User: The target is thioredoxin from Mycoplasmatota.

Target sequence: MTVINSSQEFKKTLEENERVLVDFYADWCGPCKMMAPLFEQASKEVTGVTFAKLNVDVVAEVAQEFQIFSIPTTIAFLKGKMVGQPTPGFMPKEQIIKLANTLKSE

Starting nanobody, numbered sequentially along the chain: QVQLQESGGGLVQPGGSLRLSCAASGLTSDLYLMSWYRQAPGKERELVATTLNRSDYIQYADSVKGRFTISRDNAKNTVSLQMNSLKPEDTAVYYCNLLELRDSTVDEYWGQGTQVTVSS

In silico complex, binder last:
Amino acid sequence: MTVINSSQEFKKTLEENERVLVDFYADWCGPCKMMAPLFEQASKEVTGVTFAKLNVDVVAEVAQEFQIFSIPTTIAFLKGKMVGQPTPGFMPKEQIIKLANTLKSE
Amino acid sequence: QVQLQESGGGLVQPGGSLRLSCAASGLTSDLYLMSWYRQAPGKERELVATTLNRSDYIQYADSVKGRFTISRDNAKNTVSLQMNSLKPEDTAVYYCNLLELRDSTVDEYWGQGTQVTVSS
Repeated sequence: MTVINSSQEFKKTLEENERVLVDFYADWCGPCKMMAPLFEQASKEVTGVTFAKLNVDVVAEVAQEFQIFSIPTTIAFLKGKMVGQPTPGFMPKEQIIKLANTLKSE
Repeated sequence: QVQLQESGGGLVQPGGSLRLSCAASGLTSDLYLMSWYRQAPGKERELVATTLNRSDYIQYADSVKGRFTISRDNAKNTVSLQMNSLKPEDTAVYYCNLLELRDSTVDEYWGQGTQVTVSS
């Protein structure tokens, strides 16, 4: 699990990893707290995808760039480019795994 | 050991309504998320609606927005799903699900499911 603490770390993560799944969260967010252990479990079950977390209160610039207006929100990146649309809201582990696996078919 | 008791399924005509209920017992945490899932024959189980016990957080699948309403009674640890304007595509087994946050882990519990059949 990669923790992104700055805009520079966000860019580096996308540059260094072909397949990235980012969980945009905040510490005050109840559904984020429920999803965090599931996101961690998915990261251990899926190989070849980098799972990262970004606190929107810490890295507000990136959250604003991607127009994160609700949390949790999950965004998938392939070769540094967003794939599909952001997925707002709580996701069970099976959906997190499914989303991560879509990055491996390309 | 959390136990979930579901009720309210049945057979209904298109356009009709049903109300599902799920009561949780044995909770040891003050933060838990209750959800309804459904699974139609030959399809993957999908999240229908979810709510958190400690906020007004509610989430619906796009296919049920405006027709289904999830509600909770925190005093009884009960969640209900009011299903209006039912369609044949809503036919499925509906499952109650509960996630309980304990320390740094989440424990997951499932009800046995209740059949909803919307005749075409």

Reply: Every structure and binding effect here is computed, not measured.

User: Would L33S together with S104G be considered an affinity-maturing change?

Reply: No, the pair sharply erodes predicted affinity. In the starting design, our reference, L33 in CDR1 packs against the target's M34 and F90, while S104 in CDR3 only grazes target P37. The candidate has no reliable binding pose. Losing leucine's hydrophobic contact is a plausible cause, but the two mutations cannot be separated here.

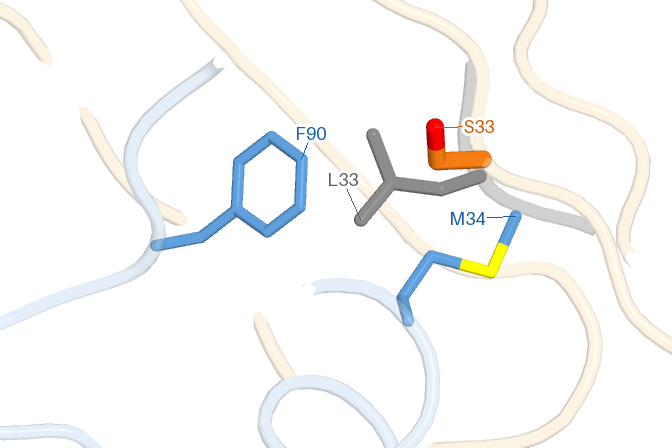
L33S beside target M34 and F90, with the old side chain gray, the new one orange and target residues blue. Each close-up shows one of several predicted models, with close polar atoms joined by dashes; some don't hold up in repeat predictions, and the text doesn't count them.

User: Tell me whether L52R leaves the binder binding better or worse than the reference.

Reply: Much worse, by prediction. L52 in CDR2 rests on the target's G30 and M34, and with arginine the model cannot place the binder convincingly. The long, positive side chain may be hard to accommodate against this helix.

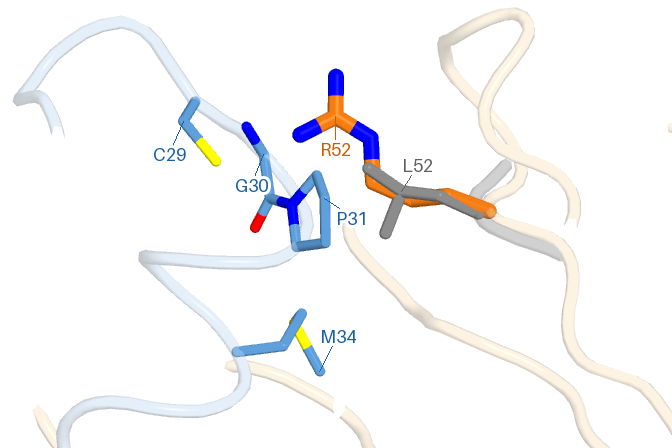
L52R laid onto the earlier pose, near target G30, P31 and M34.

User: Predict the direction in which Y57S shifts affinity.

Reply: Downward; affinity likely drops steeply. Y57 in CDR2 packs against target P31 and F90 and hydrogen-bonds to the F90 backbone. The candidate's pose is uncertain. Serine keeps a hydroxyl, but presumably lacks both the reach for that bond and the ring surface for packing.

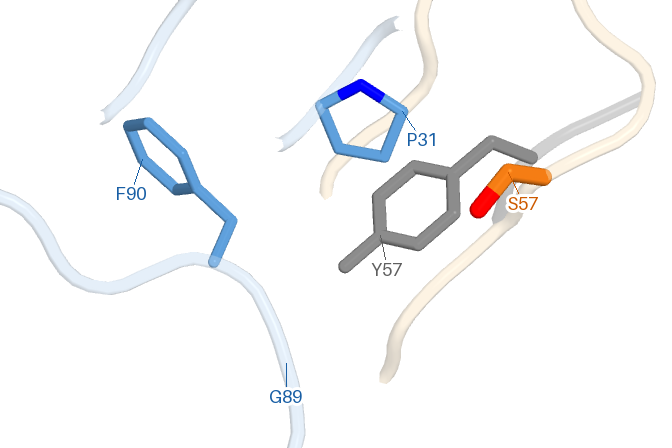
Y57S laid onto the earlier pose, with target P31, G89 and F90.

User: Would you keep the Y57R candidate or drop it?

Reply: Drop it; predicted binding suffers badly, and again no dependable pose emerges. Arginine is long and can donate hydrogen bonds, so reach alone seems insufficient. The target's P31 and F90 probably suit a flat aromatic ring with a polar tip.

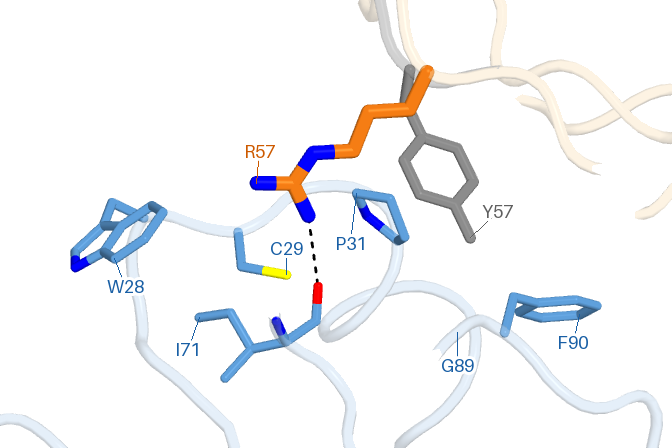
Y57R among target residues including W28, P31, I71 and F90.

User: Would L33H count as affinity-maturing?

Reply: No, it erodes predicted affinity severely. Leucine's fit against target M34 and F90 gives way to an unresolved binding mode. Histidine is flatter and more polar, likely a poor match for those greasy side chains. This also shows that changing position 33 alone can undo the modelled interface.

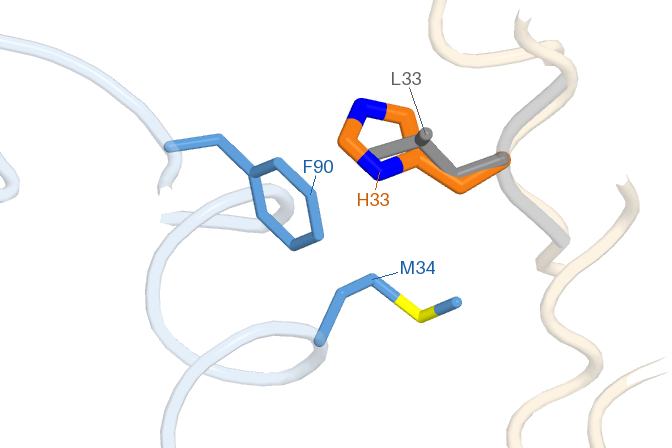
L33H next to target M34 and F90.

User: Does Y32D leave binding better or worse than the reference?

Reply: Better, in the prediction. This CDR1 position only brushes target M34, as either tyrosine or aspartate. Elsewhere, the binder's E108 no longer lies close to the target's E94, which may relieve repulsion between like charges. The local contacts do not explain the gain, so any benefit may be indirect. The Y32D candidate becomes the reference.

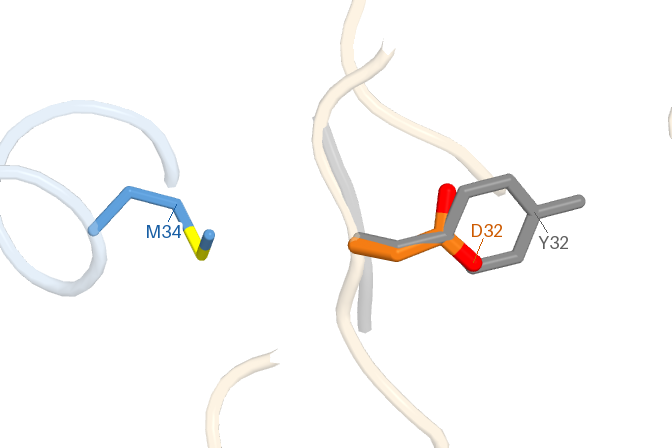
Y32D with target M34.

User: Which way does L33F shift affinity?

Reply: Downward; a large drop is expected. Where leucine nestles against target M34 and F90, phenylalanine yields no trustworthy pose. Both are hydrophobic, so size and shape appear to matter too, and the rigid ring may crowd the site.

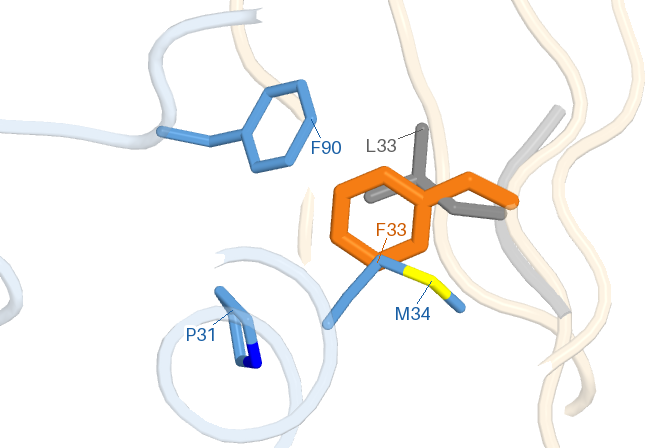
L33F near target P31, M34 and F90.

User: Would you keep Q59I or drop it?

Reply: Drop it; modelled binding suffers greatly. Q59 in CDR2 lies against the target's G89 and F90 and hydrogen-bonds to the F90 backbone. With isoleucine, the complex is no longer predicted with confidence. Its side chain cannot hydrogen-bond, which may leave a target backbone group without a partner.

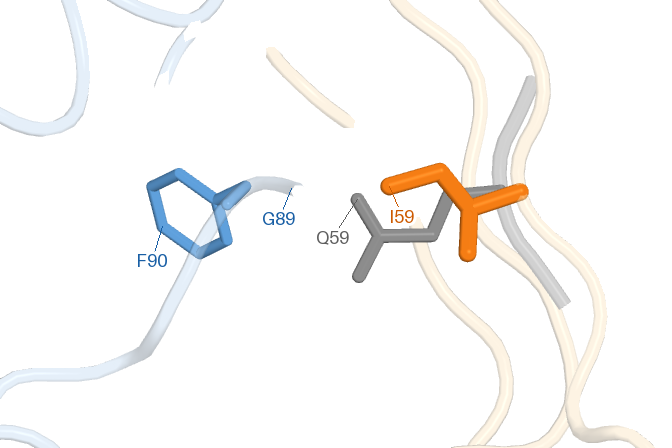
Q59I beside target G89 and F90.

User: Would Q59F be an affinity-maturing change?

Reply: No, predicted affinity falls heavily, and the binder finds no settled position. A ring might seem a good partner for target F90, but like isoleucine it cannot replace glutamine's bond to the backbone. Both results suggest that this part of the target's loop needs a polar partner.

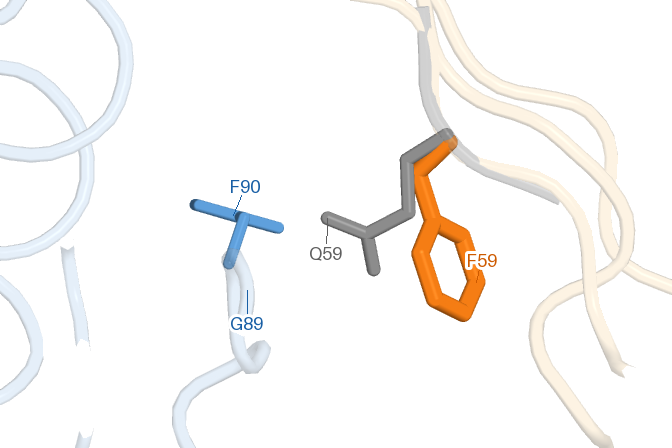
Q59F laid onto the earlier pose, beside target G89 and F90.

User: Tell me whether D32L binds better or worse than the reference.

Reply: Worse, as modelled. Leucine skims target M34 just as aspartate does, and the binder's neighboring L31 loses its packing against target K33. With aspartate outperforming both tyrosine and leucine, a small polar residue here may help CDR1 sit well. D32 stays.

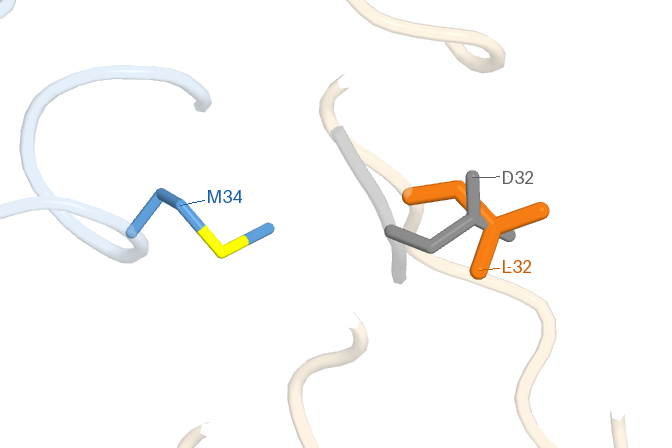
D32L with target M34.

User: Predict the direction of the affinity shift for L52E.

Reply: Upward; affinity likely rises. Leucine contacts target G30 and M34, whereas glutamate keeps only G30, and the binder's L31 now packs on G30 as well. Position 52 evidently need not be hydrophobic. Given the arginine result, charge sign or side-chain size may matter, though no salt bridge appears to explain the gain. The reference now carries Y32D and L52E.

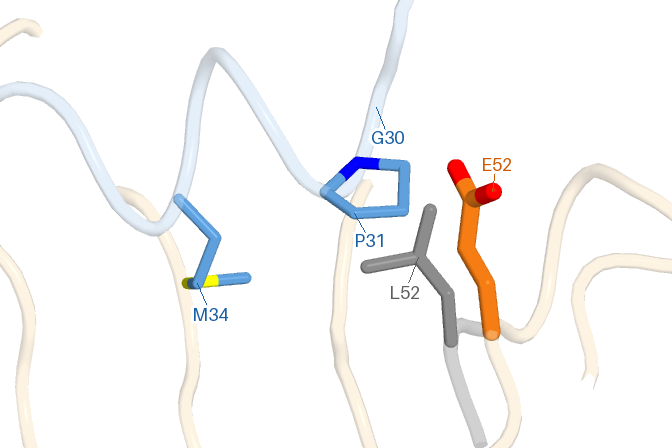
L52E near target G30, P31 and M34.

User: On this reference, would you keep L33F or drop it?

Reply: Drop it; predicted binding suffers heavily. This time there is a pose to inspect: phenylalanine retains the contacts with target M34 and F90 and adds target P31, but the binder's L31 loses its hold on target G30. The ring may push the rest of CDR1 out of place. Touching more of the target does not guarantee a better fit.

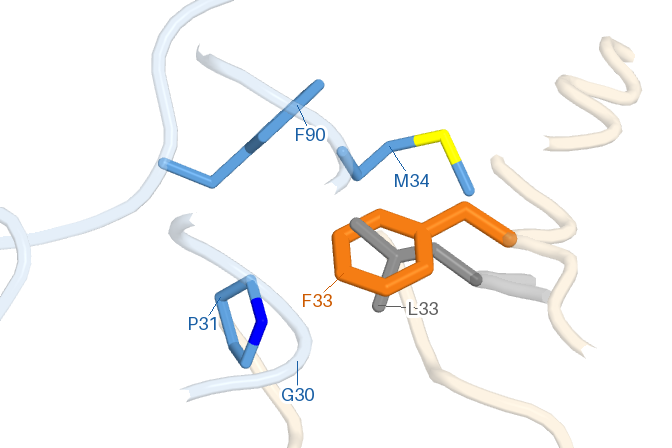
L33F against target G30, P31, M34 and F90.

User: Would L99G be considered affinity-maturing?

Reply: No, it strongly erodes computed affinity. L99 in CDR3 presses on the target's M34 and F90, the same pair that the binder's L33 touches. With glycine, no credible pose remains. Removing the side chain probably leaves a gap in the hydrophobic center of the interface and may loosen the loop.

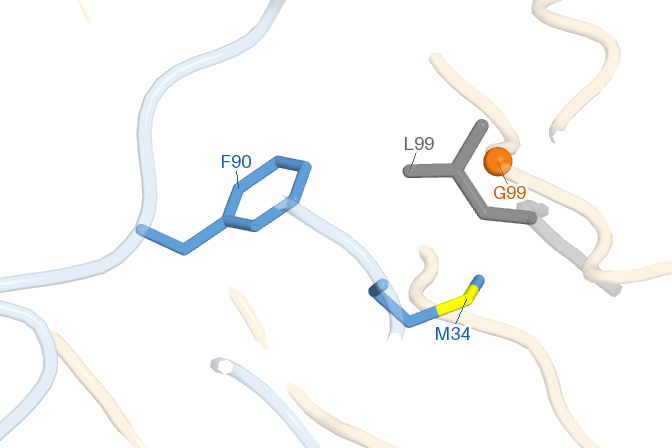
L99G with target M34 and F90.

User: Is binding better or worse with D56R?

Reply: Neither; predicted binding looks about equal. Position 56 in CDR2 makes no consistent contact with the target as aspartate or arginine, which is probably why even a charge reversal goes unnoticed. The reference keeps D56.

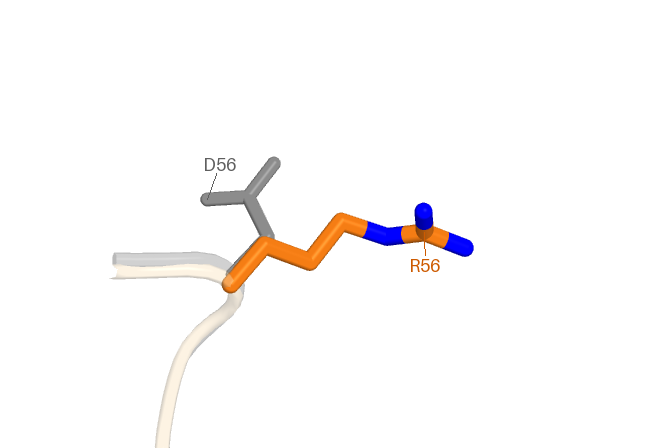
D56R, with no target residue close enough to draw.

User: In which direction does L31V move affinity?

Reply: Downward; affinity likely drops. The binder's L31 in CDR1 packs against target G30 and K33, while valine merely grazes target M34. The binder's Y57 picks up packing on target F90, apparently too little to compensate. Valine is shorter by a carbon and seems unable to reach the helix as leucine does.

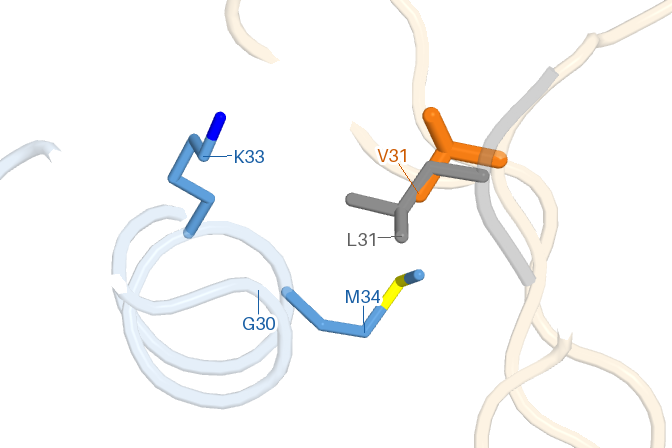
L31V near target G30, K33 and M34.

User: Would you keep S104T or drop it?

Reply: Either way; predicted binding hardly shifts. Serine and threonine both make only glancing contact with target P37, so the added methyl group seems to find little to pack against. The reference keeps S104.

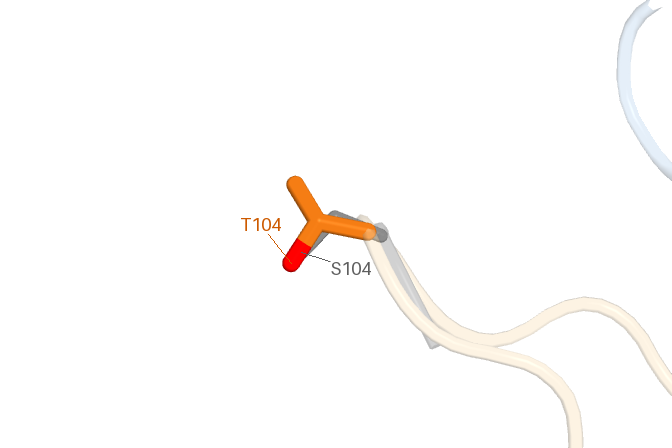
S104T, with no target residue near enough to show.

User: Does V106Q mature affinity?

Reply: No, it erodes predicted affinity by a wide margin. V106 in CDR3 sits against the target's M34 and P37, and glutamine leaves the binding mode in doubt. A longer, polar side chain is probably ill suited to this nonpolar face of the helix.

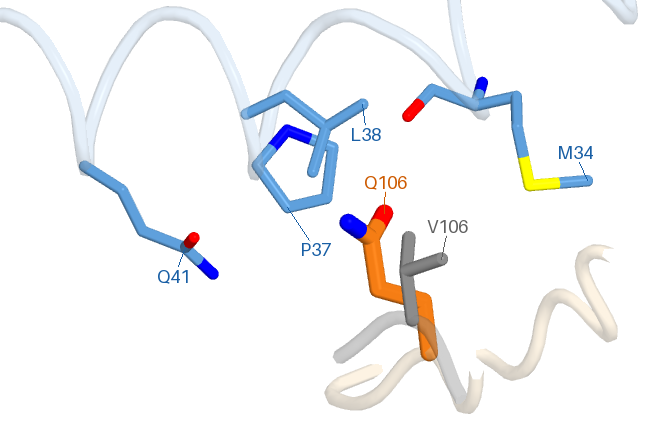
V106Q laid onto the earlier pose, near target M34, P37, L38 and Q41.

User: Tell me whether S29A with S104V binds better or worse than the reference.

Reply: Better, according to the prediction. Position 29 in CDR1 has no lasting target contact before or after, and V104 skims target P37 as serine does. The difference is at the binder's V106, which now also packs against target L38. CDR3 may settle more snugly on the helix, but neither mutation is tested alone, so the credit belongs to the pair. Both are carried forward.

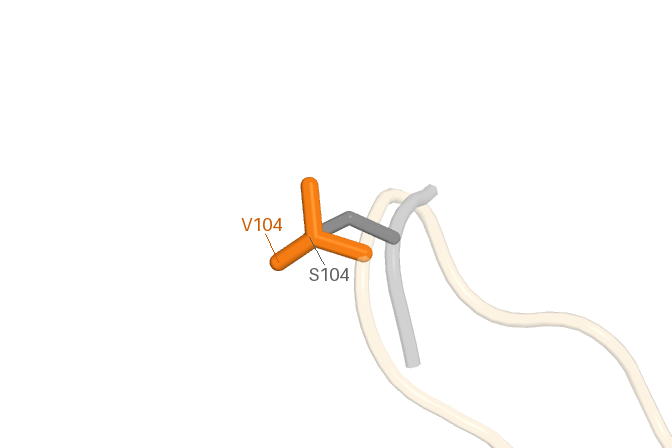
S104V, with no target residue within drawing range.

User: Which design is best overall?

Reply: The one carrying S29A, Y32D, L52E and S104V. It is predicted to bind far better than the starting design, with a confidently modelled interface.

Its sequence is: QVQLQESGGGLVQPGGSLRLSCAASGLTADLDLMSWYRQAPGKERELVATTENRSDYIQYADSVKGRFTISRDNAKNTVSLQMNSLKPEDTAVYYCNLLELRDVTVDEYWGQGTQVTVSS

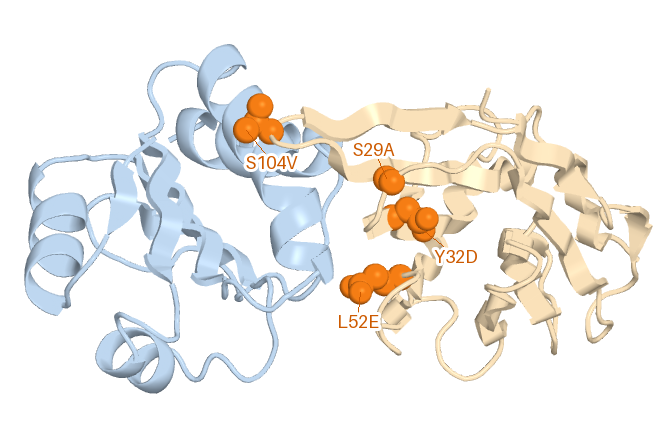
The whole final complex, with the target pale blue, the binder pale orange and side chains that differ from the start as orange spheres.

User: What does this target want from a binder?

Reply: The predictions favor aliphatic side chains of the right size around the target's M34 and F90. The binder's L33 and L99 contact both. Its L31 covers target G30, K33 and M34, its L101 meets target K33 and M34, and its V106 lies across target M34, P37 and L38.

They also favor hydrogen bonds to the target's F90 backbone, supplied by the binder's Y57, whose ring packs on target P31, and by its Q59. In the framework, Y37 rests on target P92 and E44 forms a salt bridge with target K98, though these two, like L101, are untested by mutation.

The changes to avoid in the binder are polar or aromatic residues at 33, shortening at 31 or 99, glutamine at 106, serine or arginine at 57, purely hydrophobic residues at 59, and arginine at 52. The predicted gains come from the margins, with aspartate at 32, glutamate at 52 and the A29 and V104 pair, while the central side chains stay as they are.